# Substitutions in an antibody Fv against a bacterial DUF2283 domain-containing protein

Target sequence: MNEITLTIHADEGHGWLYITNEQMVEYGLSKDDFSKFSYYDDEGVYAEEDVDASKVIDAVTNKGISIAFEEIAVEGLSPIRELKRTGS

Starting Fv: VH: QVQLVQSGAEVRKPGASVTVSCKTSGYNITYYPTVWVRQAPGQGLEWMGVIFSDDGSTYFAQKFKGRVTLTRDTSTSTVFMELSSLRSDDTAIYYCARPLRKYLKFLKSISLGFWGQGTLVTVSS VL: DIVMTQSPLSLPVTPGEAASISCRSSQSVQVYYGINLLDWYLQKPGQSPQLLIYLASKRATGVPHRFSGSGSGTEFTLKISRVEAEDVGVYYCMQSYGSPTFGQGTKVEIK

Predicted starting complex, target first:
């Protein structure tokens, strides 16, 4: 069974599931699939936990790939909130 | 440091009500639900219900509907469980617990990573 | 409700030996391919329960590597590779796919 590791980024109040640009291509996603609640950098998308993270999980698992999760948490507010948003 | 500290042991007669408190620290309760689990003497764990502290919504196991009330006071970071119409078979240790939100929210899963110390409620005539 | 059935219910062990506990659910607890909403908890004598394993196979923070979980769908196993005296207690599986329910518990004790 093939498995990939995806990183959950969390702060005091929120979480995001990170997917790289290369992974998005592999699993048939683009930035346009994500709502205005997610963020991006040069290398990927921080998929927002309530609206967008399930789209990543669906795309990966629908190809028969399982997911291992690792977490990076910060105290207070994450610098992710200062990045550009996806959508609209 | 996450802590859940429960109120002390209670003794009640059948037909009465009891309230157990769960005071939390080390996190903002509006970001995490609080689950209640009980354990009768010599018995296993039994899931009772959950309160979502942001809006106060609740969900209960069918066995407890109509007898359990869950409330919270966000200003004191405290959750309350009231069990009414007590019977002798409600004698149990009652636990509050908090899930691992950061891993499991995406999956809508409740994996209980943090537990209170338990509160013994004894119902006897 | 989803019924969780554990076996054995009592498991006397010698320190240093391996132990295995099974848990079967009355219906699948898989939410996605490879992702199962199945936890394992340990309750040591006189203590509150503690989370050992979540998502069938992930160790909770601070849980020793001698504990491992496996399984998918309806059948799950908790293994302890070398039982230590501190591992004594009652082990519970729990599903959270539906309304959460616990197994009956497996009492592990030193013989």

Binder residues are labelled HC (heavy chain) or LC (light chain), and numbering is sequential along each chain.

The site combines strand residues (Ile8, Phe69, Glu71), a helix (Ala53, Ile57, Thr61) and acidic loop residues (Glu12, Glu49, Asp50). The starting Fv meets it mainly through CDR-H3 and CDR-L1. All structures and binding effects here are computed, and none has been tested experimentally.

## HC K105Y/L107Q

In CDR-H3, HC Lys105 forms salt bridges with target Glu49 and Asp50, while HC Leu107 packs against Phe69. Predicted affinity decreases sharply, so the starting design remains the running best. The mutant has no reliable pose. Losing a charge, making a hydrophobic contact polar, or both could be responsible.

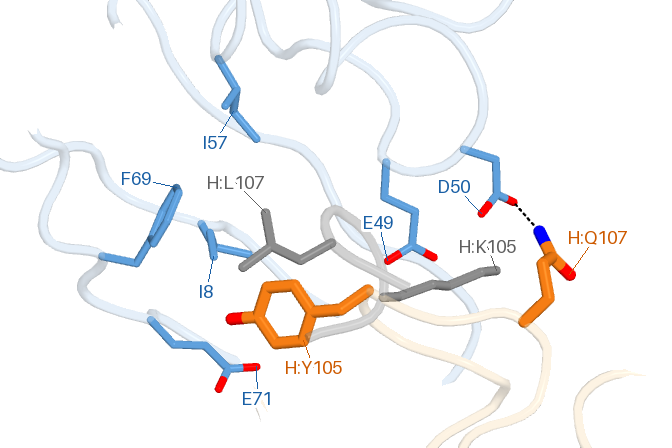
HC K105Y/L107Q near target Glu49, Asp50 and Phe69, with old side chains gray, new ones orange and target residues blue. Each close-up shows one of several predicted models, with close polar atoms joined by dashes; the description keeps to bonds found in a majority of the models.

## LC Q30R

LC Gln30, in CDR-L1, makes no consistent contact with the target. The mutant is a poorer predicted binder and is dropped. Its placement is uncertain, and the contacts offer no explanation.

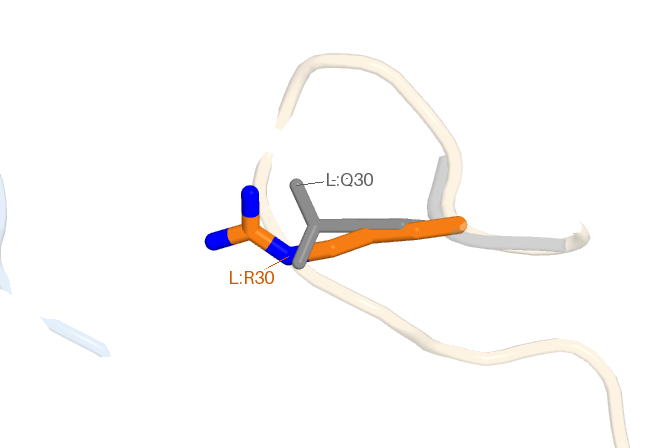
LC Q30R overlaid on the earlier pose, with no target residue near enough to draw.

## HC L104Y / LC K58R

HC Leu104 in CDR-H3 has no lasting target contact, and LC Lys58 in CDR-L2 only grazes Ala68 and Phe69. The modelled interaction gets stronger, making this the running best.

HC Tyr104 lies against target Ile8, Glu49 and Glu71 and hydrogen-bonds to Glu71. LC Arg58 forms a salt bridge with Glu3 and rests on Ala68. Meanwhile, HC Tyr103 leaves Ile8 and Glu71, and HC Tyr31 leaves Gly13. Both new side chains pair packing with a polar bond to an acid, so either may contribute.

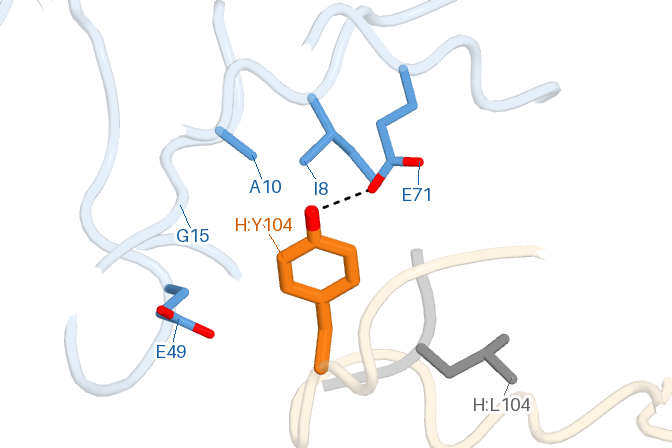
HC L104Y with target Ile8, Glu49 and Glu71.

## HC K102R

In the running best, HC Lys102 of CDR-H3 forms a salt bridge with target Glu49. With arginine, predicted affinity increases, and the substitution is carried forward.

HC Arg102 gives up that bridge but packs against Ala10, hydrogen-bonds to the backbone of Asp11 and uses its own backbone to bond with Glu71. HC Tyr104 also reaches Ala10. Arginine's broad group of hydrogen-bond donors probably helps fasten the loop to the strand.

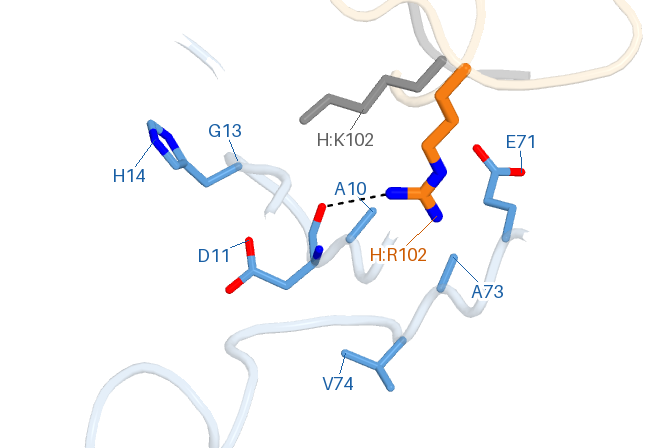
HC K102R with target Ala10, Asp11 and Glu71.

## LC Y33N

LC Tyr33, in CDR-L1, rests on target Gly64. The predicted effect is positive, and this mutant becomes the running best. LC Asn33 contacts Thr61 and hydrogen-bonds to Asn62, suggesting that a compact amide suits these polar helix residues better than a bulky ring.

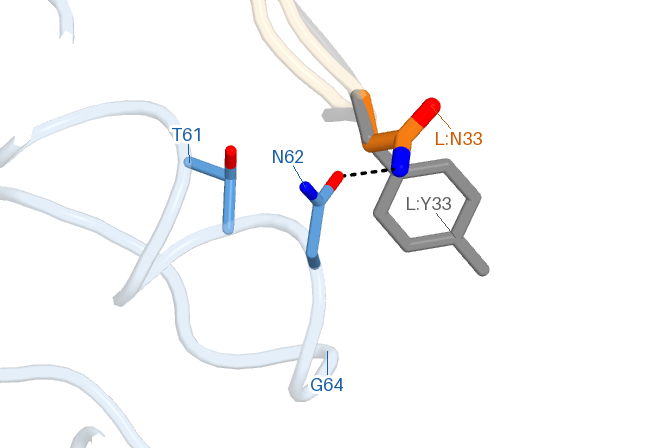
LC Y33N with target Thr61, Asn62 and Gly64.

## HC L107M

HC Leu107 sits against the ring of target Phe69. Methionine is predicted to be harmful, so leucine stays. The contact with Phe69 survives, leaving the cause unclear, although a flexible, unbranched chain may fit less snugly.

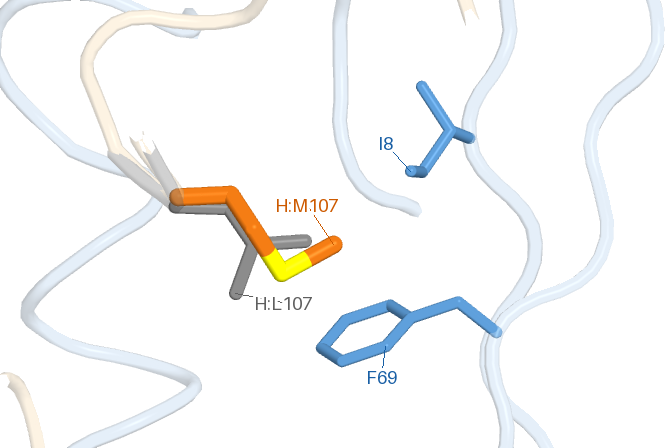
HC L107M with target Ile8 and Phe69.

## HC F106Y

HC Phe106, in CDR-H3, nestles among target Ile8, Glu49, Ala53 and Ile57. The modelled interaction gets much weaker, and the mutant is discarded. No dependable pose emerges. This largely hydrophobic patch may lack the room or a bonding partner for an added hydroxyl.

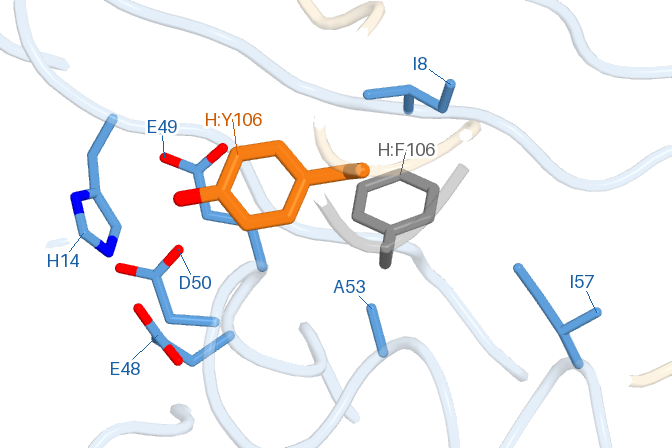
HC F106Y overlaid on the earlier pose, with target Ile8, Glu49, Ala53 and Ile57.

## HC R102Y

HC Arg102 links the binder to target Ala10, Asp11 and Glu71. Tyrosine makes a far poorer predicted binder, so arginine is retained. The model cannot settle on a pose, perhaps because a rigid, neutral ring cannot reproduce arginine's hydrogen bonding in these acidic surroundings.

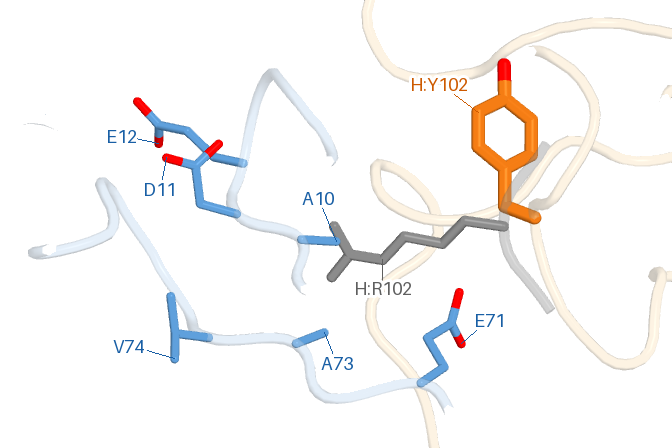
HC R102Y overlaid on the earlier pose, with target Ala10, Asp11 and Glu71.

## HC F106L

The ring of HC Phe106 spans target Ile8, Glu49 and the helix residues Ala53 and Ile57. The predicted effect of leucine is strongly negative, and phenylalanine stays.

HC Leu106 keeps only Ile8 and Glu49, and the pose shifts. HC Tyr31 loses its packing on Glu75, HC Arg102 its bond to Glu71, and HC Tyr104 its contact with Ile8. Taken with the tyrosine result, this suggests that the patch needs both the reach and the nonpolar character of phenylalanine.

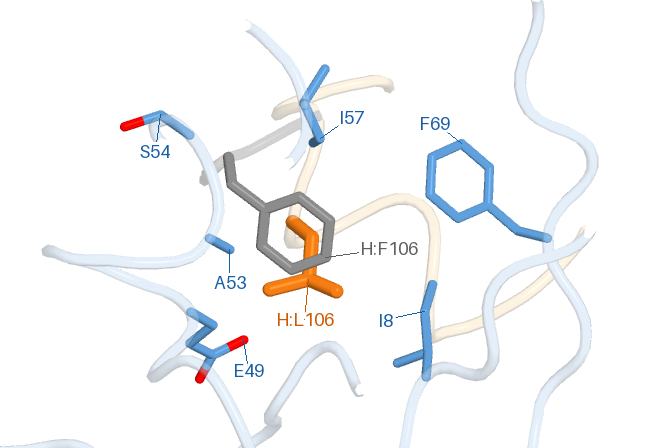
HC F106L with target Ile8, Glu49, Ala53 and Ile57.

## HC Y104F

HC Tyr104 covers target Ile8, Ala10 and Glu71 and hydrogen-bonds to Glu71. Without its hydroxyl, predicted affinity decreases steeply, and the running best stands.

HC Phe104 packs against the same residues, but its hydrogen bond is gone, as is the one from the HC Arg102 backbone to Glu71. The hydroxyl therefore seems to support a shared network around that glutamate.

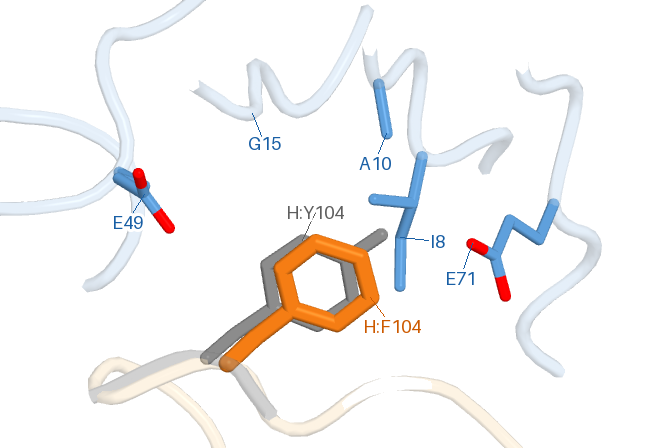
HC Y104F with target Ile8, Ala10 and Glu71.

## HC R101I/Y104D

HC Arg101, in CDR-H3, leans on target Glu71, while HC Tyr104 bonds to it and packs against Ile8 and Ala10. The pair is predicted to be very harmful and is rejected. The pose is unresolved. Aspartate removes the ring and could repel Glu71, but the two substitutions' effects cannot be separated here.

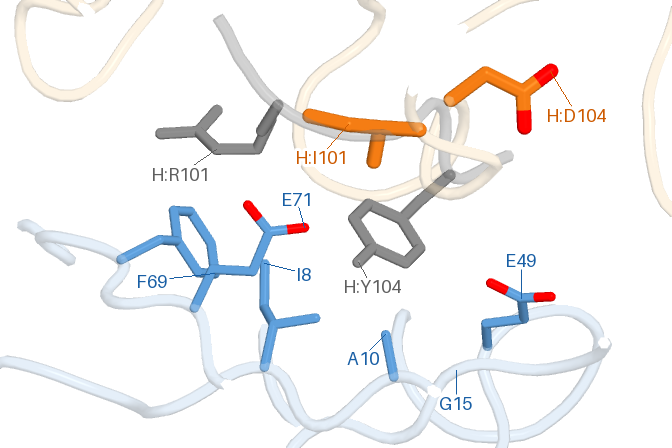
HC R101I/Y104D with target Ile8, Ala10 and Glu71.

## LC N33T

LC Asn33 touches target Thr61 and hydrogen-bonds to Asn62. With threonine, the modelled interaction gets weaker, so asparagine remains. LC Thr33 keeps the Thr61 contact but loses the bond, probably because its shorter side chain cannot reach Asn62.

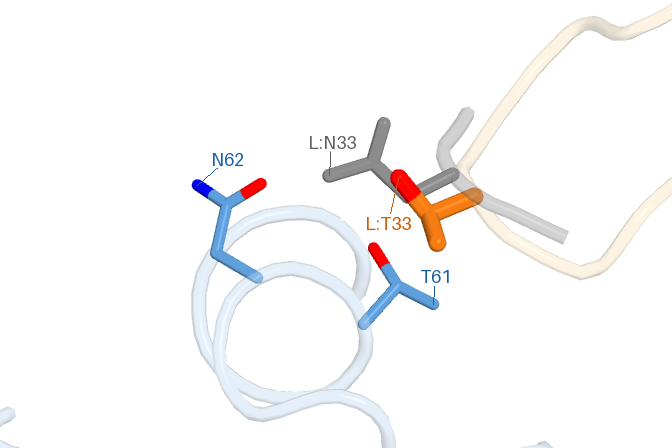
LC N33T with target Thr61 and Asn62.

## HC R101G

HC Arg101 packs against target Glu71. Glycine is predicted to be essentially harmless but no better, so the running best is unchanged.

HC Gly101 hardly meets Glu71. HC Arg102 now packs there, and HC Tyr104 loses Ala10. The HC Arg101 side chain thus looks dispensable, making Y104D the likelier culprit in the earlier pair, though isoleucine is not tested alone.

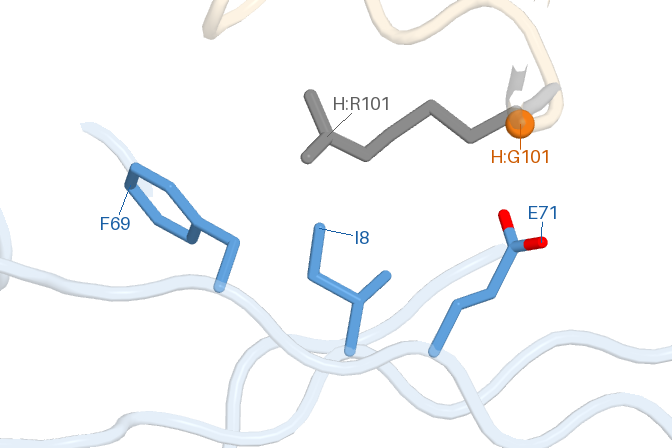
HC R101G with target Ile8, Phe69 and Glu71.

## HC Y31D / LC R58L

HC Tyr31, in CDR-H1, packs against target Glu12 and Glu75 and hydrogen-bonds to Glu75. LC Arg58 pairs with Glu3, bonds to the Ile67 backbone and rests on Ala68. This mutant is a much poorer predicted binder and is set aside.

It yields no trustworthy pose. Aspartate brings negative charge toward the glutamates, and leucine cannot make arginine's polar bonds, so either could explain the loss.

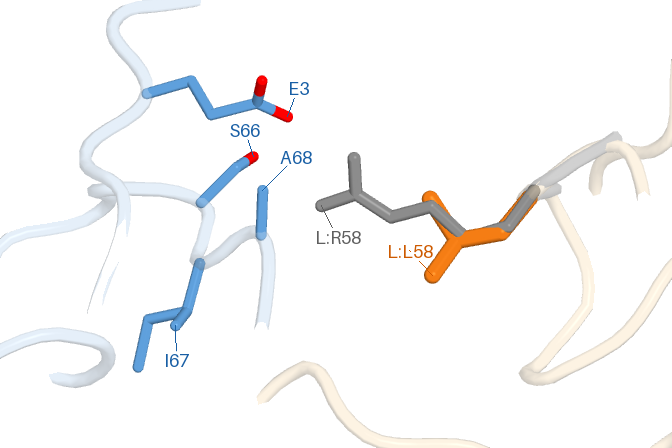
LC R58L overlaid on the earlier pose, with target Glu3, Ile67 and Ala68.

## HC R102S

HC Arg102 packs against target Ala10 and hydrogen-bonds with Asp11 and Glu71. With serine the predicted effect is markedly negative, and arginine is kept.

HC Ser102 only brushes Ile8, and the binder moves. HC Tyr104 loses Ile8 and Ala10, while HC Tyr31 trades packing on Glu75 for Gly13. Serine is probably too short to hold the loop in place.

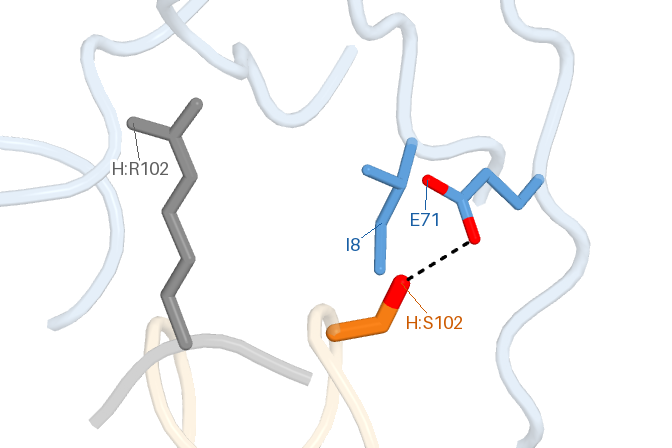
HC R102S with target Ile8 and Glu71, the old binder overlaid on the new pose.

## The best design

The overall best carries HC K102R/L104Y and LC Y33N/K58R. It is a far better predicted binder than the starting Fv, and its interface is modelled with moderate confidence.

Final Fv: VH: QVQLVQSGAEVRKPGASVTVSCKTSGYNITYYPTVWVRQAPGQGLEWMGVIFSDDGSTYFAQKFKGRVTLTRDTSTSTVFMELSSLRSDDTAIYYCARPLRRYYKFLKSISLGFWGQGTLVTVSS VL: DIVMTQSPLSLPVTPGEAASISCRSSQSVQVYNGINLLDWYLQKPGQSPQLLIYLASRRATGVPHRFSGSGSGTEFTLKISRVEAEDVGVYYCMQSYGSPTFGQGTKVEIK

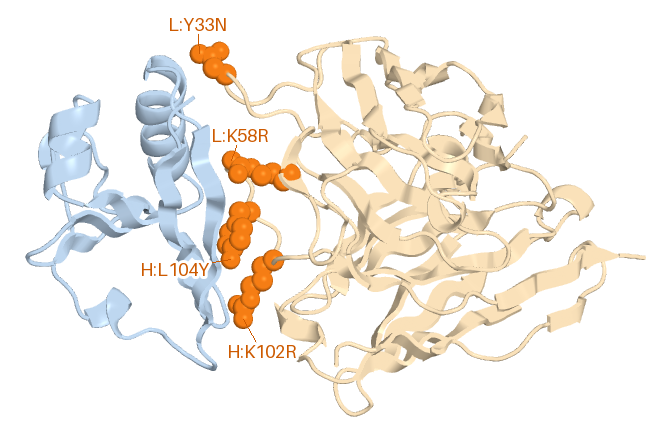
The whole final complex, with the target pale blue, the binder pale orange and the substituted side chains as orange spheres.

## What this target wants from a binder

The predictions favor a CDR-H3 that combines hydrogen bonding with closely fitted hydrophobic packing. On the polar side, they favor HC Arg102 reaching the target's Asp11 backbone and HC Tyr104 offering a hydroxyl to Glu71. On the nonpolar side, they favor HC Phe106 between Ile8 and the helix, and HC Leu107 against Phe69. HC position 101 tolerates glycine.

At the helix, an amide at LC 33 is preferred for its bond to target Asn62. LC Arg58 near Glu3 and HC Tyr31 near Glu75 look worth keeping, though neither is changed alone.

The models argue against adding a hydroxyl at HC 106, removing one at HC 104, shortening HC 102, HC 106 or LC 33, and placing a ring at HC 102. Acidic residues facing the target's glutamates look risky, although they appear only in paired substitutions. Extra positive charge is not enough in itself, as LC Q30R suggests: the favored arginines have specific partners within reach.